The target is the nucleoside diphosphate kinase regulator from Phenylobacterium sp.

Target sequence: MTIQSKPKTAALPPVYVAEADYERLSDLARVFHTPGAELLADELARAIVVGPRKAPRDFVRLGSRVTWRDETSGRTHTAEIVGPDTADIDRDRLSVISPVGAALIGLRPGATLAWAMPDGRPRAVRVESVGAAVG

Starting binder sequence: MKKDKKEEAAKQLKKLLNELLHGDIFTADSPEDQKKILNQIEKVLIFIEKNIKYLDPKLVEVVLKKLIKIYKFVLKKMKENQ

Backbone model:
């Protein structure tokens, strides 16, 4: 699945990935063969890999607590972004290899990512806030 | 070389389950999205029923527990739309 911006947007938002997370995210994108994993692979291919001293402090990563707006429904959601093995919908833990989780990874507050699902439906999410996971 | 029916059944069950597990269950806000998830659950259940003699009971148990959790979540979402 190829990420495409809407006609009004000239460029995709930057995707930041911490050096510590890159190998794990790459492995997840490679092991799973789902639309979300394919999106994650596309995001990683263009990612800006950052070390701890140069990283913006407020981008979505594994363990982030993210509030985002689903631009299709207009609803706002909050969840912790986690690997697939610890995903738990009752505890608001969203898998990074779900389409929405993959779309959120690496974004900063204010960024919007638009993509298309395999059935052609356009999707977009806008990051409203990013916080550290509890604990 | 001949393929093992048990290996093929386990592979296909895991594929169906992964398509469901790694979809957008958490953000299934519309009735259309909720129906799609319920249809995916049904597909997994039908596959289990048709292939039960080839499937490891421990694998089936794990899958059923995951399906029940997703089903309950979708019911909760549907009530929120009332």
């Amino acid at each position: 699945m190829t990420i495409q911006s809407k006609p009004k947007t000239a460029a995709l938002p930057p995707v930041y990935v911490a050096e510590a997370d890159y190998e794990r995210l790459s492995d997840l994108a490679r092991v799973f063969h789902t639309p979300g994993a394919e999106l994650l692979a596309d995001e990683l291919a263009r990612a800006i890999v950052v070390g701890p001293r140069k990283a913006p402090r407020d981008f979505v990563r594994l363990g982030s607590r993210v509030t985002w707006r689903d631009e299709t429904s207009g609803r706002t959601h909050t969840a912790e972004i986690v690997g697939p093995d610890t995903a738990d919908i009752d505890r608001d833990r969203l898998s990074v290899i779900s389409p929405v989780g993959a779309a959120l990874i690496g974004l900063r507050p204010g960024a919007t990512l638009a993509w298309a699902m395999p059935d052609g439906r356009p999707r977009a999410v806008r990051v409203e806030s990013v916080g550290a996971a509890v604990g | 070389m001949k393929k093992d029916k048990k290996e093929e059944a386990a592979k296909q069950l895991k594929k169906l389950l992964n398509e469901l597990l790694h979809g957008d269950i958490f953000t299934a806000d519309s009735p259309e999205d909720q129906k799609k998830i319920l249809n995916q659950i049904e597909k997994v259940l039908i596959f289990i029923e048709k292939n039960i003699k080839y499937l490891d009971p421990k694998l089936v148990e794990v899958v059923l527990k995951k399906l029940i959790k997703i089903y309950k979540f979708v019911l909760k979402k549907m009530k929120e739309n009332q």

All structures and binding outcomes here are computer predictions, not measurements.

## Variant 1

Problem: If T27W and D33S were made in the starting binder, would predicted binding suffer?

Solution: Yes, severely. In the parent, loop residue T27 rests against the target's W68, H77 and V100, while D33 in helix 2 forms a salt bridge with target R121. The variant has no reliable docked position. Crowding by tryptophan or the lost charge could be responsible. Neither swap is kept.

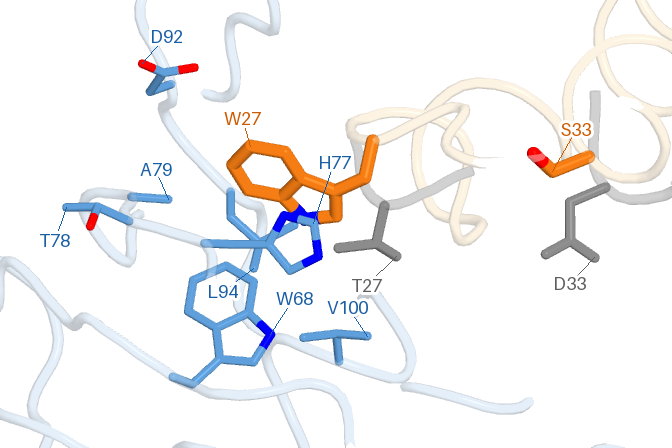
T27W and D33S with target W68, H77 and V100, showing old side chains in gray, new ones in orange and target residues in blue. These views use one predicted model apiece and draw its polar contacts as dashes; the text counts only contacts that most of the models share.

## Variant 2

Problem: Does F73L strengthen the binder's predicted hold?

Solution: No, modelled binding gets weaker. F73, in helix 3, lies against target I89, which the smaller leucine only grazes. Binder H22 also loses target F32, and binder K69 loses its salt bridge to target D88, suggesting a wider loosening. The parent stays.

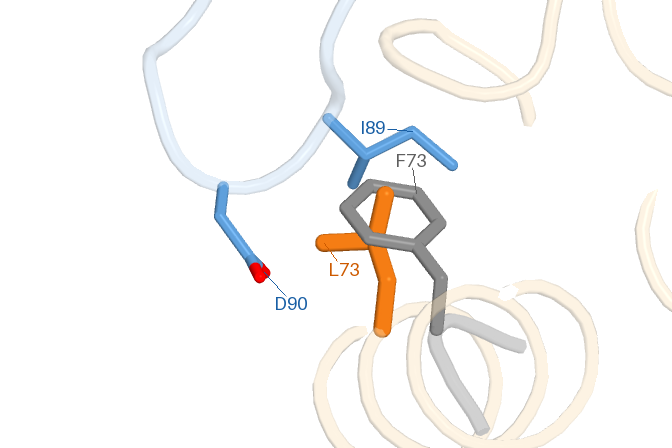
F73L with target I89 and D90.

## Variant 3

Problem: Label the D24F and F73N variant as a predicted gain, loss or neutral change.

Solution: Gain. Loop residue D24 gives up a hydrogen bond to the backbone of target V100 and a salt bridge to R123. Phenylalanine still meets target P99 and V100 and adds packing against M117 and R123, plausibly suiting this largely nonpolar patch. N73 keeps contact with target I89, and binder E32 and D33 gain salt bridges to target R121 and R123, respectively. The swaps share the credit, and this becomes the parent.

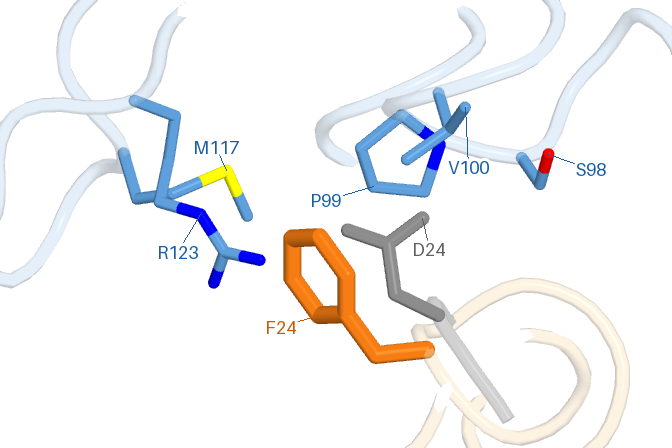
D24F with target P99, V100, M117 and R123.

## Variant 4

Problem: Could H22F, T27P and N73F give the binder a tighter predicted hold?

Solution: Yes, the modelled hold is tighter. In helix 1, F22 keeps histidine's contacts with target F32, P84 and I97 and adds S95, putting a more hydrophobic ring on a mostly hydrophobic surface. P27 meets target W68 and H77, where this parent's threonine meets only H77. The restored F73 stays against target I89. Meanwhile, binder I25 takes over target P99, V100 and M117 from F24. No single swap can claim the gain, and all three carry forward.

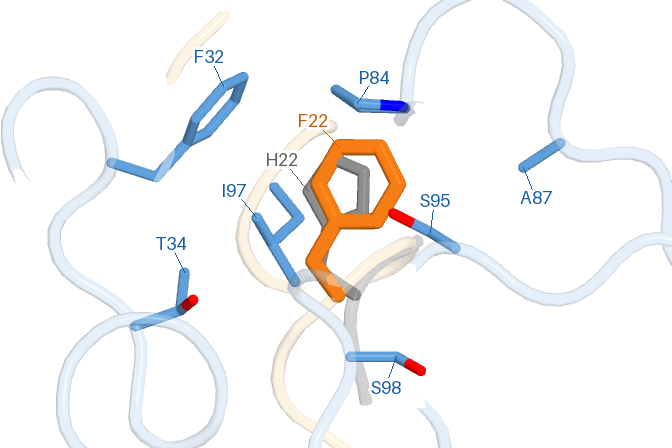
H22F with target F32, P84, S95 and I97.

## Variant 5

Problem: How would predicted binding shift if the binder took on F22I and D29E?

Solution: It would likely weaken sharply. The parent's F22 covers the patch around target F32 and I97. Its loop residue D29 hydrogen-bonds to target S73 and H77 and pairs with R75. The variant docks in no dependable way. Isoleucine may cover the patch poorly, or the longer glutamate may overshoot its partners. Both swaps are dropped.

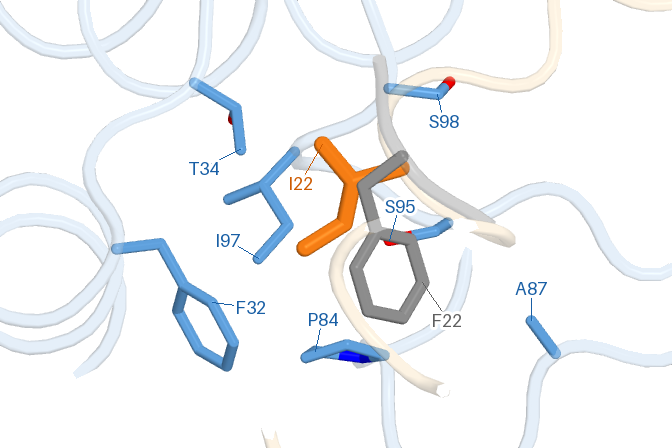
F22I with target F32, P84, S95 and I97.

## Variant 6

Problem: What is the predicted effect of D33Q on binding?

Solution: Negative, and strongly so. D33 forms a salt bridge with target R123, which neutral glutamine cannot do, and no convincing complex emerges. The negative charge probably matters, consistent with the earlier result involving D33S. The parent keeps D33.

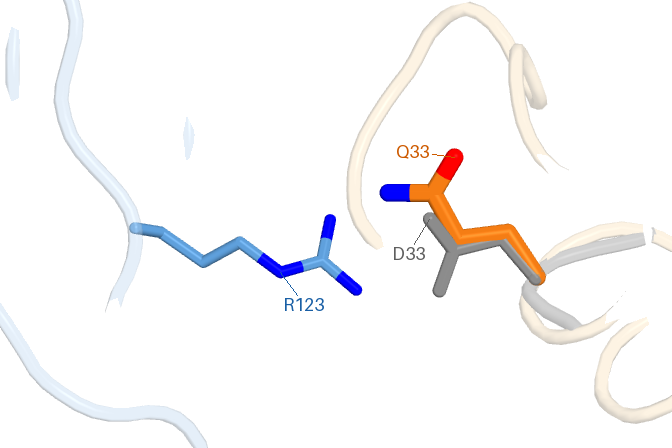
D33Q laid onto the parent's pose, with target R123.

## Variant 7

Problem: If G23N, E32K and N81L were made, would predicted binding suffer?

Solution: Yes, badly. Loop residue G23 brushes target P35, P99 and M117, E32 in helix 2 just reaches target R121, and N81 in helix 3 hydrogen-bonds to target R75. The variant's placement is uncertain. A stiffer loop, a positive charge facing arginine or the lost hydrogen bond could each contribute. None of the swaps is kept.

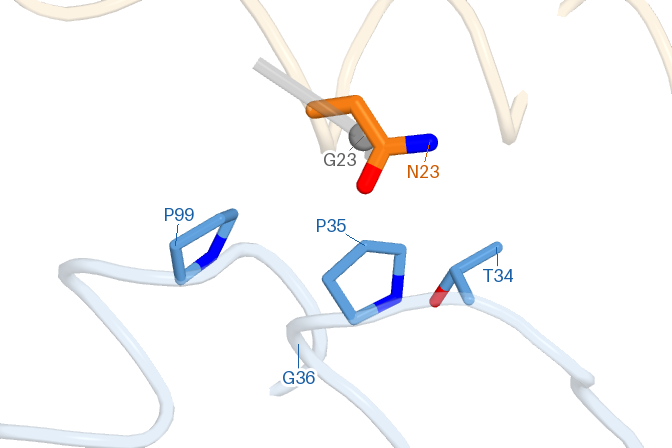
G23N with target T34, P35, G36 and P99.

## Variant 8

Problem: Does I25P strengthen the binder's predicted hold?

Solution: Yes, it strengthens modelled binding. I25 lies against target P99, V100, M117 and R123, whereas proline retains only M117. Binder D33 also comes near the like-charged target D119. These contacts do not explain the gain, though proline may hold the loop in a useful shape. This is the new parent.

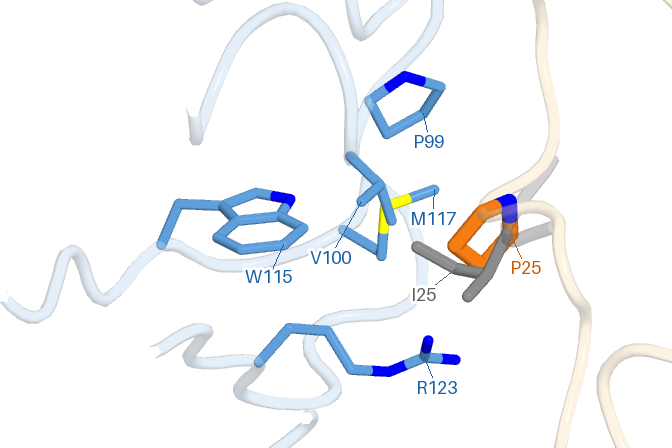
I25P with target P99, V100, M117 and R123.

## Variant 9

Problem: Label the F26M and K36R variant as a predicted gain, loss or neutral change.

Solution: Loss. Loop position 26 meets target I89 with either side chain. In helix 2, arginine preserves K36's salt bridge to target D119, adds packing there and avoids lysine's close approach to target R121. Nothing in these contacts accounts for the decline, and the parent stays.

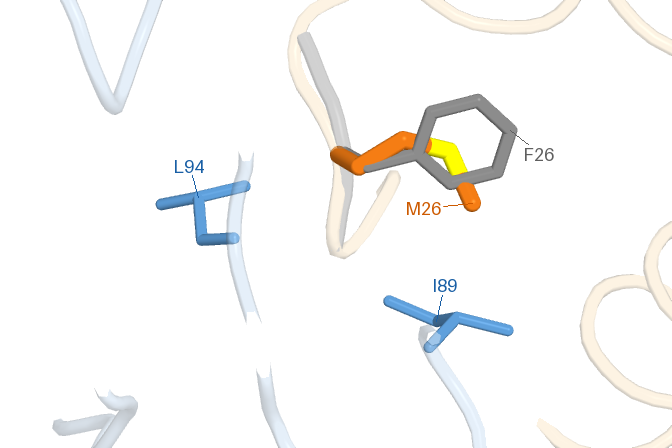
F26M with target I89 and L94.

## Variant 10

Problem: Could F26M alone give the binder a tighter predicted hold?

Solution: No, the modelled hold is looser, so this swap could explain the previous loss. Methionine still touches target I89, leaving the cause unclear. A flat, rigid ring may sit there better than a flexible chain. F26 remains.

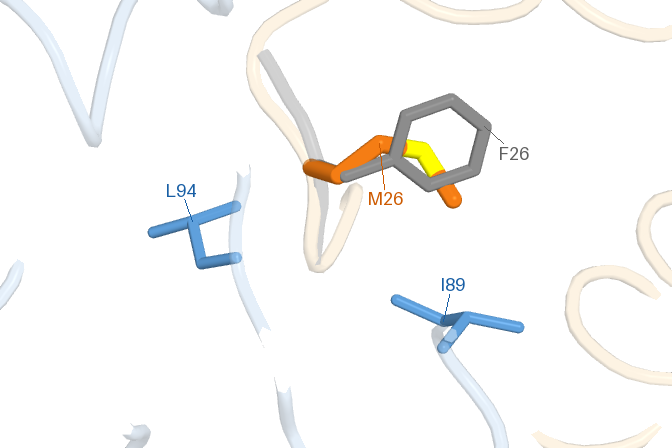
F26M with target I89 and L94.

## Variant 11

Problem: How would predicted binding shift if the binder took on S30L, E49K and N81Q?

Solution: It would likely weaken greatly. In the parent, loop residue S30 hydrogen-bonds to target R121, and N81 to target R75. E49, in helix 2, has no lasting target contact. The variant finds no reliable placement. Leucine cannot replace serine's hydroxyl, but this combination cannot single it out. All three swaps are discarded.

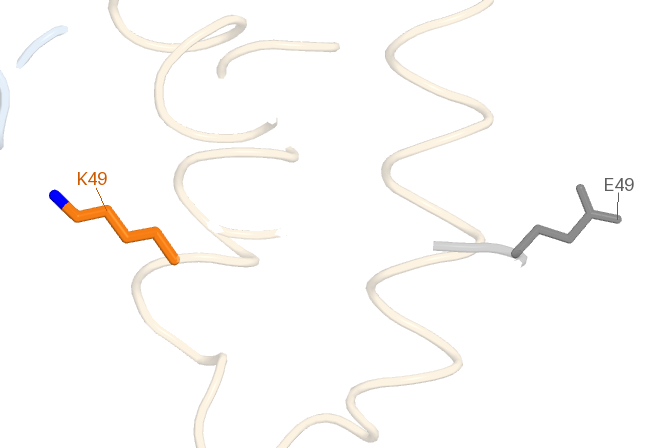
E49K laid onto the parent's pose, with no target residue near enough to draw.

## Variant 12

Problem: What is the predicted effect of S30L alone on binding?

Solution: Negative, by a wide margin. The swap removes the hydroxyl that bonds to target R121, and by itself leaves the docking uncertain. A bulky, greasy side chain seems ill suited to this polar spot. S30 stays.

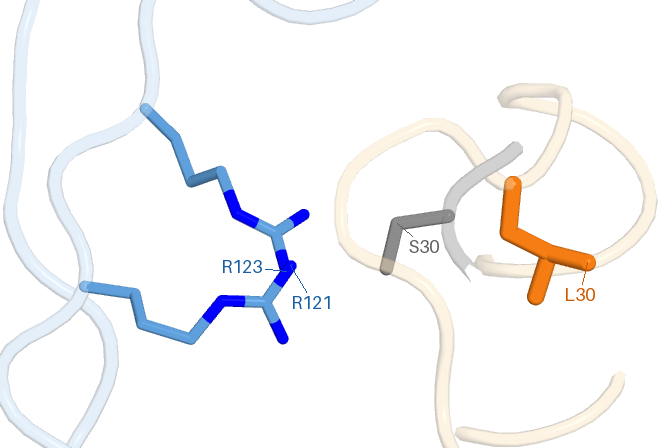
S30L laid onto the parent's pose, with target R121 and R123.

## Variant 13

Problem: If P27S were made, would predicted binding suffer?

Solution: Yes, greatly. P27 rests against target W68 and H77, but serine keeps only H77. Binder F26 picks up target W68 and L94, while binder P25 loses target M117 and binder K69 loses target I89. Proline probably supplies both a nonpolar face for W68 and a restraint on the loop. The parent keeps it.

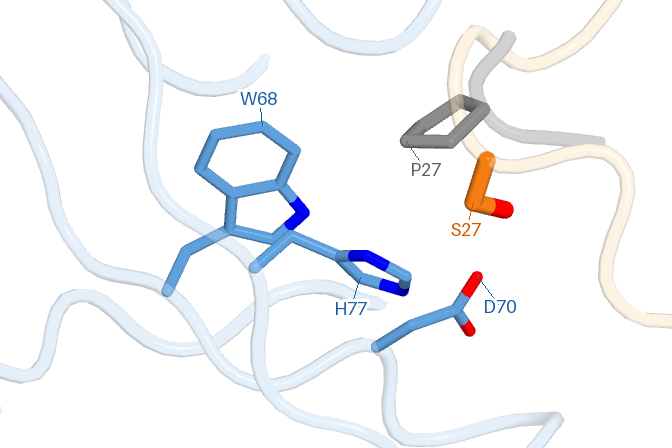
P27S with target W68, D70 and H77.

## Variant 14

Problem: Do S30L and K36R strengthen the binder's predicted hold?

Solution: No, modelled binding gets much weaker. The parent's S30 bonds to target R121 and its K36 pairs with target D119, but the variant has no trustworthy bound arrangement. S30L does similar damage alone, so K36R offers no evident rescue and its own effect stays unknown. Neither is kept.

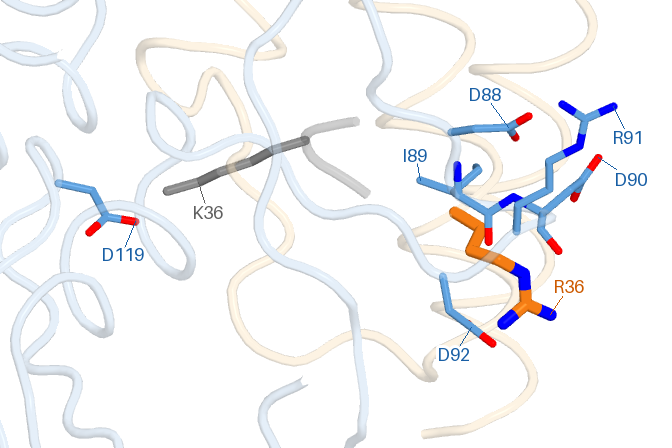
K36R laid onto the parent's pose, with target D88, D90, D92 and D119.

## Variant 15

Problem: Label the D56E variant as a predicted gain, loss or neutral change.

Solution: Neutral. Position 56 lies in a binder loop and makes no persistent target contact with either acid. Keeping the charge away from the interface would be expected to change little. The parent stays.

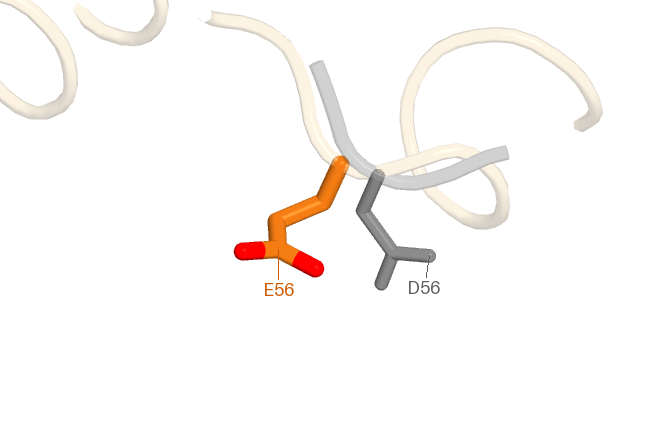
D56E, with no target residue near enough to draw.

## Variant 16

Problem: Could F26M and E32D give the binder a tighter predicted hold?

Solution: No, the modelled hold is looser. M26 again meets target I89. D32 keeps glutamate's packing and salt bridge with target R121 but sits near the like-charged D119, while binder D33 is no longer close to it. Since F26M is unfavorable alone, E32D cannot be assigned the blame. Both swaps are dropped.

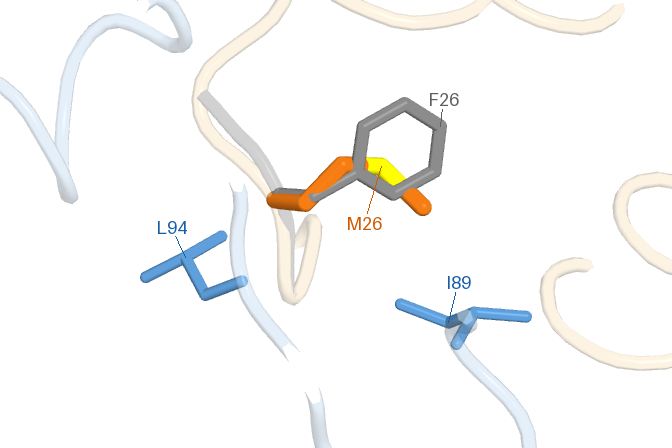
F26M with target I89 and L94.

## What the predictions favor

The best design is variant 8, which carries H22F, D24F, I25P and T27P, with F73 restored. Its interface is modelled with confidence, and its predicted binding is far better than the starting binder's.

Final sequence: MKKDKKEEAAKQLKKLLNELLFGFPFPADSPEDQKKILNQIEKVLIFIEKNIKYLDPKLVEVVLKKLIKIYKFVLKKMKENQ

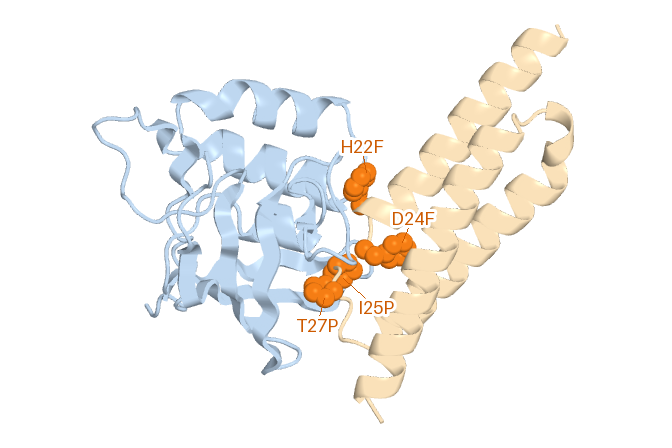
The final complex, with the target pale blue, the binder pale orange and side chains that differ from the start as orange spheres.

The predictions favor nonpolar rings along the end of the binder's first helix and the following loop: F22 against target F32, P84 and I97, P25 against M117, F26 against I89, and P27 against W68 and H77. Binder F73 also covers I89, though asparagine appears there in one improved variant. Support for F22 and F24 comes only from combined swaps, and F24 makes no steady target contact in the final model.

Around this packing, they favor polar partners for the target's charges. Binder S30, E32 and D33 engage R121, with D33 also reaching R123. Binder D29 hydrogen-bonds to S73 and H77, binder E80 and N81 meet R75, and binder K36 and K69 pair with D119 and with D88 and D90, respectively. Of these, single swaps support only the small hydroxyl at 30 and the acid at 33.

The clearest things to avoid are serine at 27, leucine at 30 and glutamine at 33, each predicted to be very costly alone. Methionine at 26 and leucine at 73 bring smaller but clear predicted losses.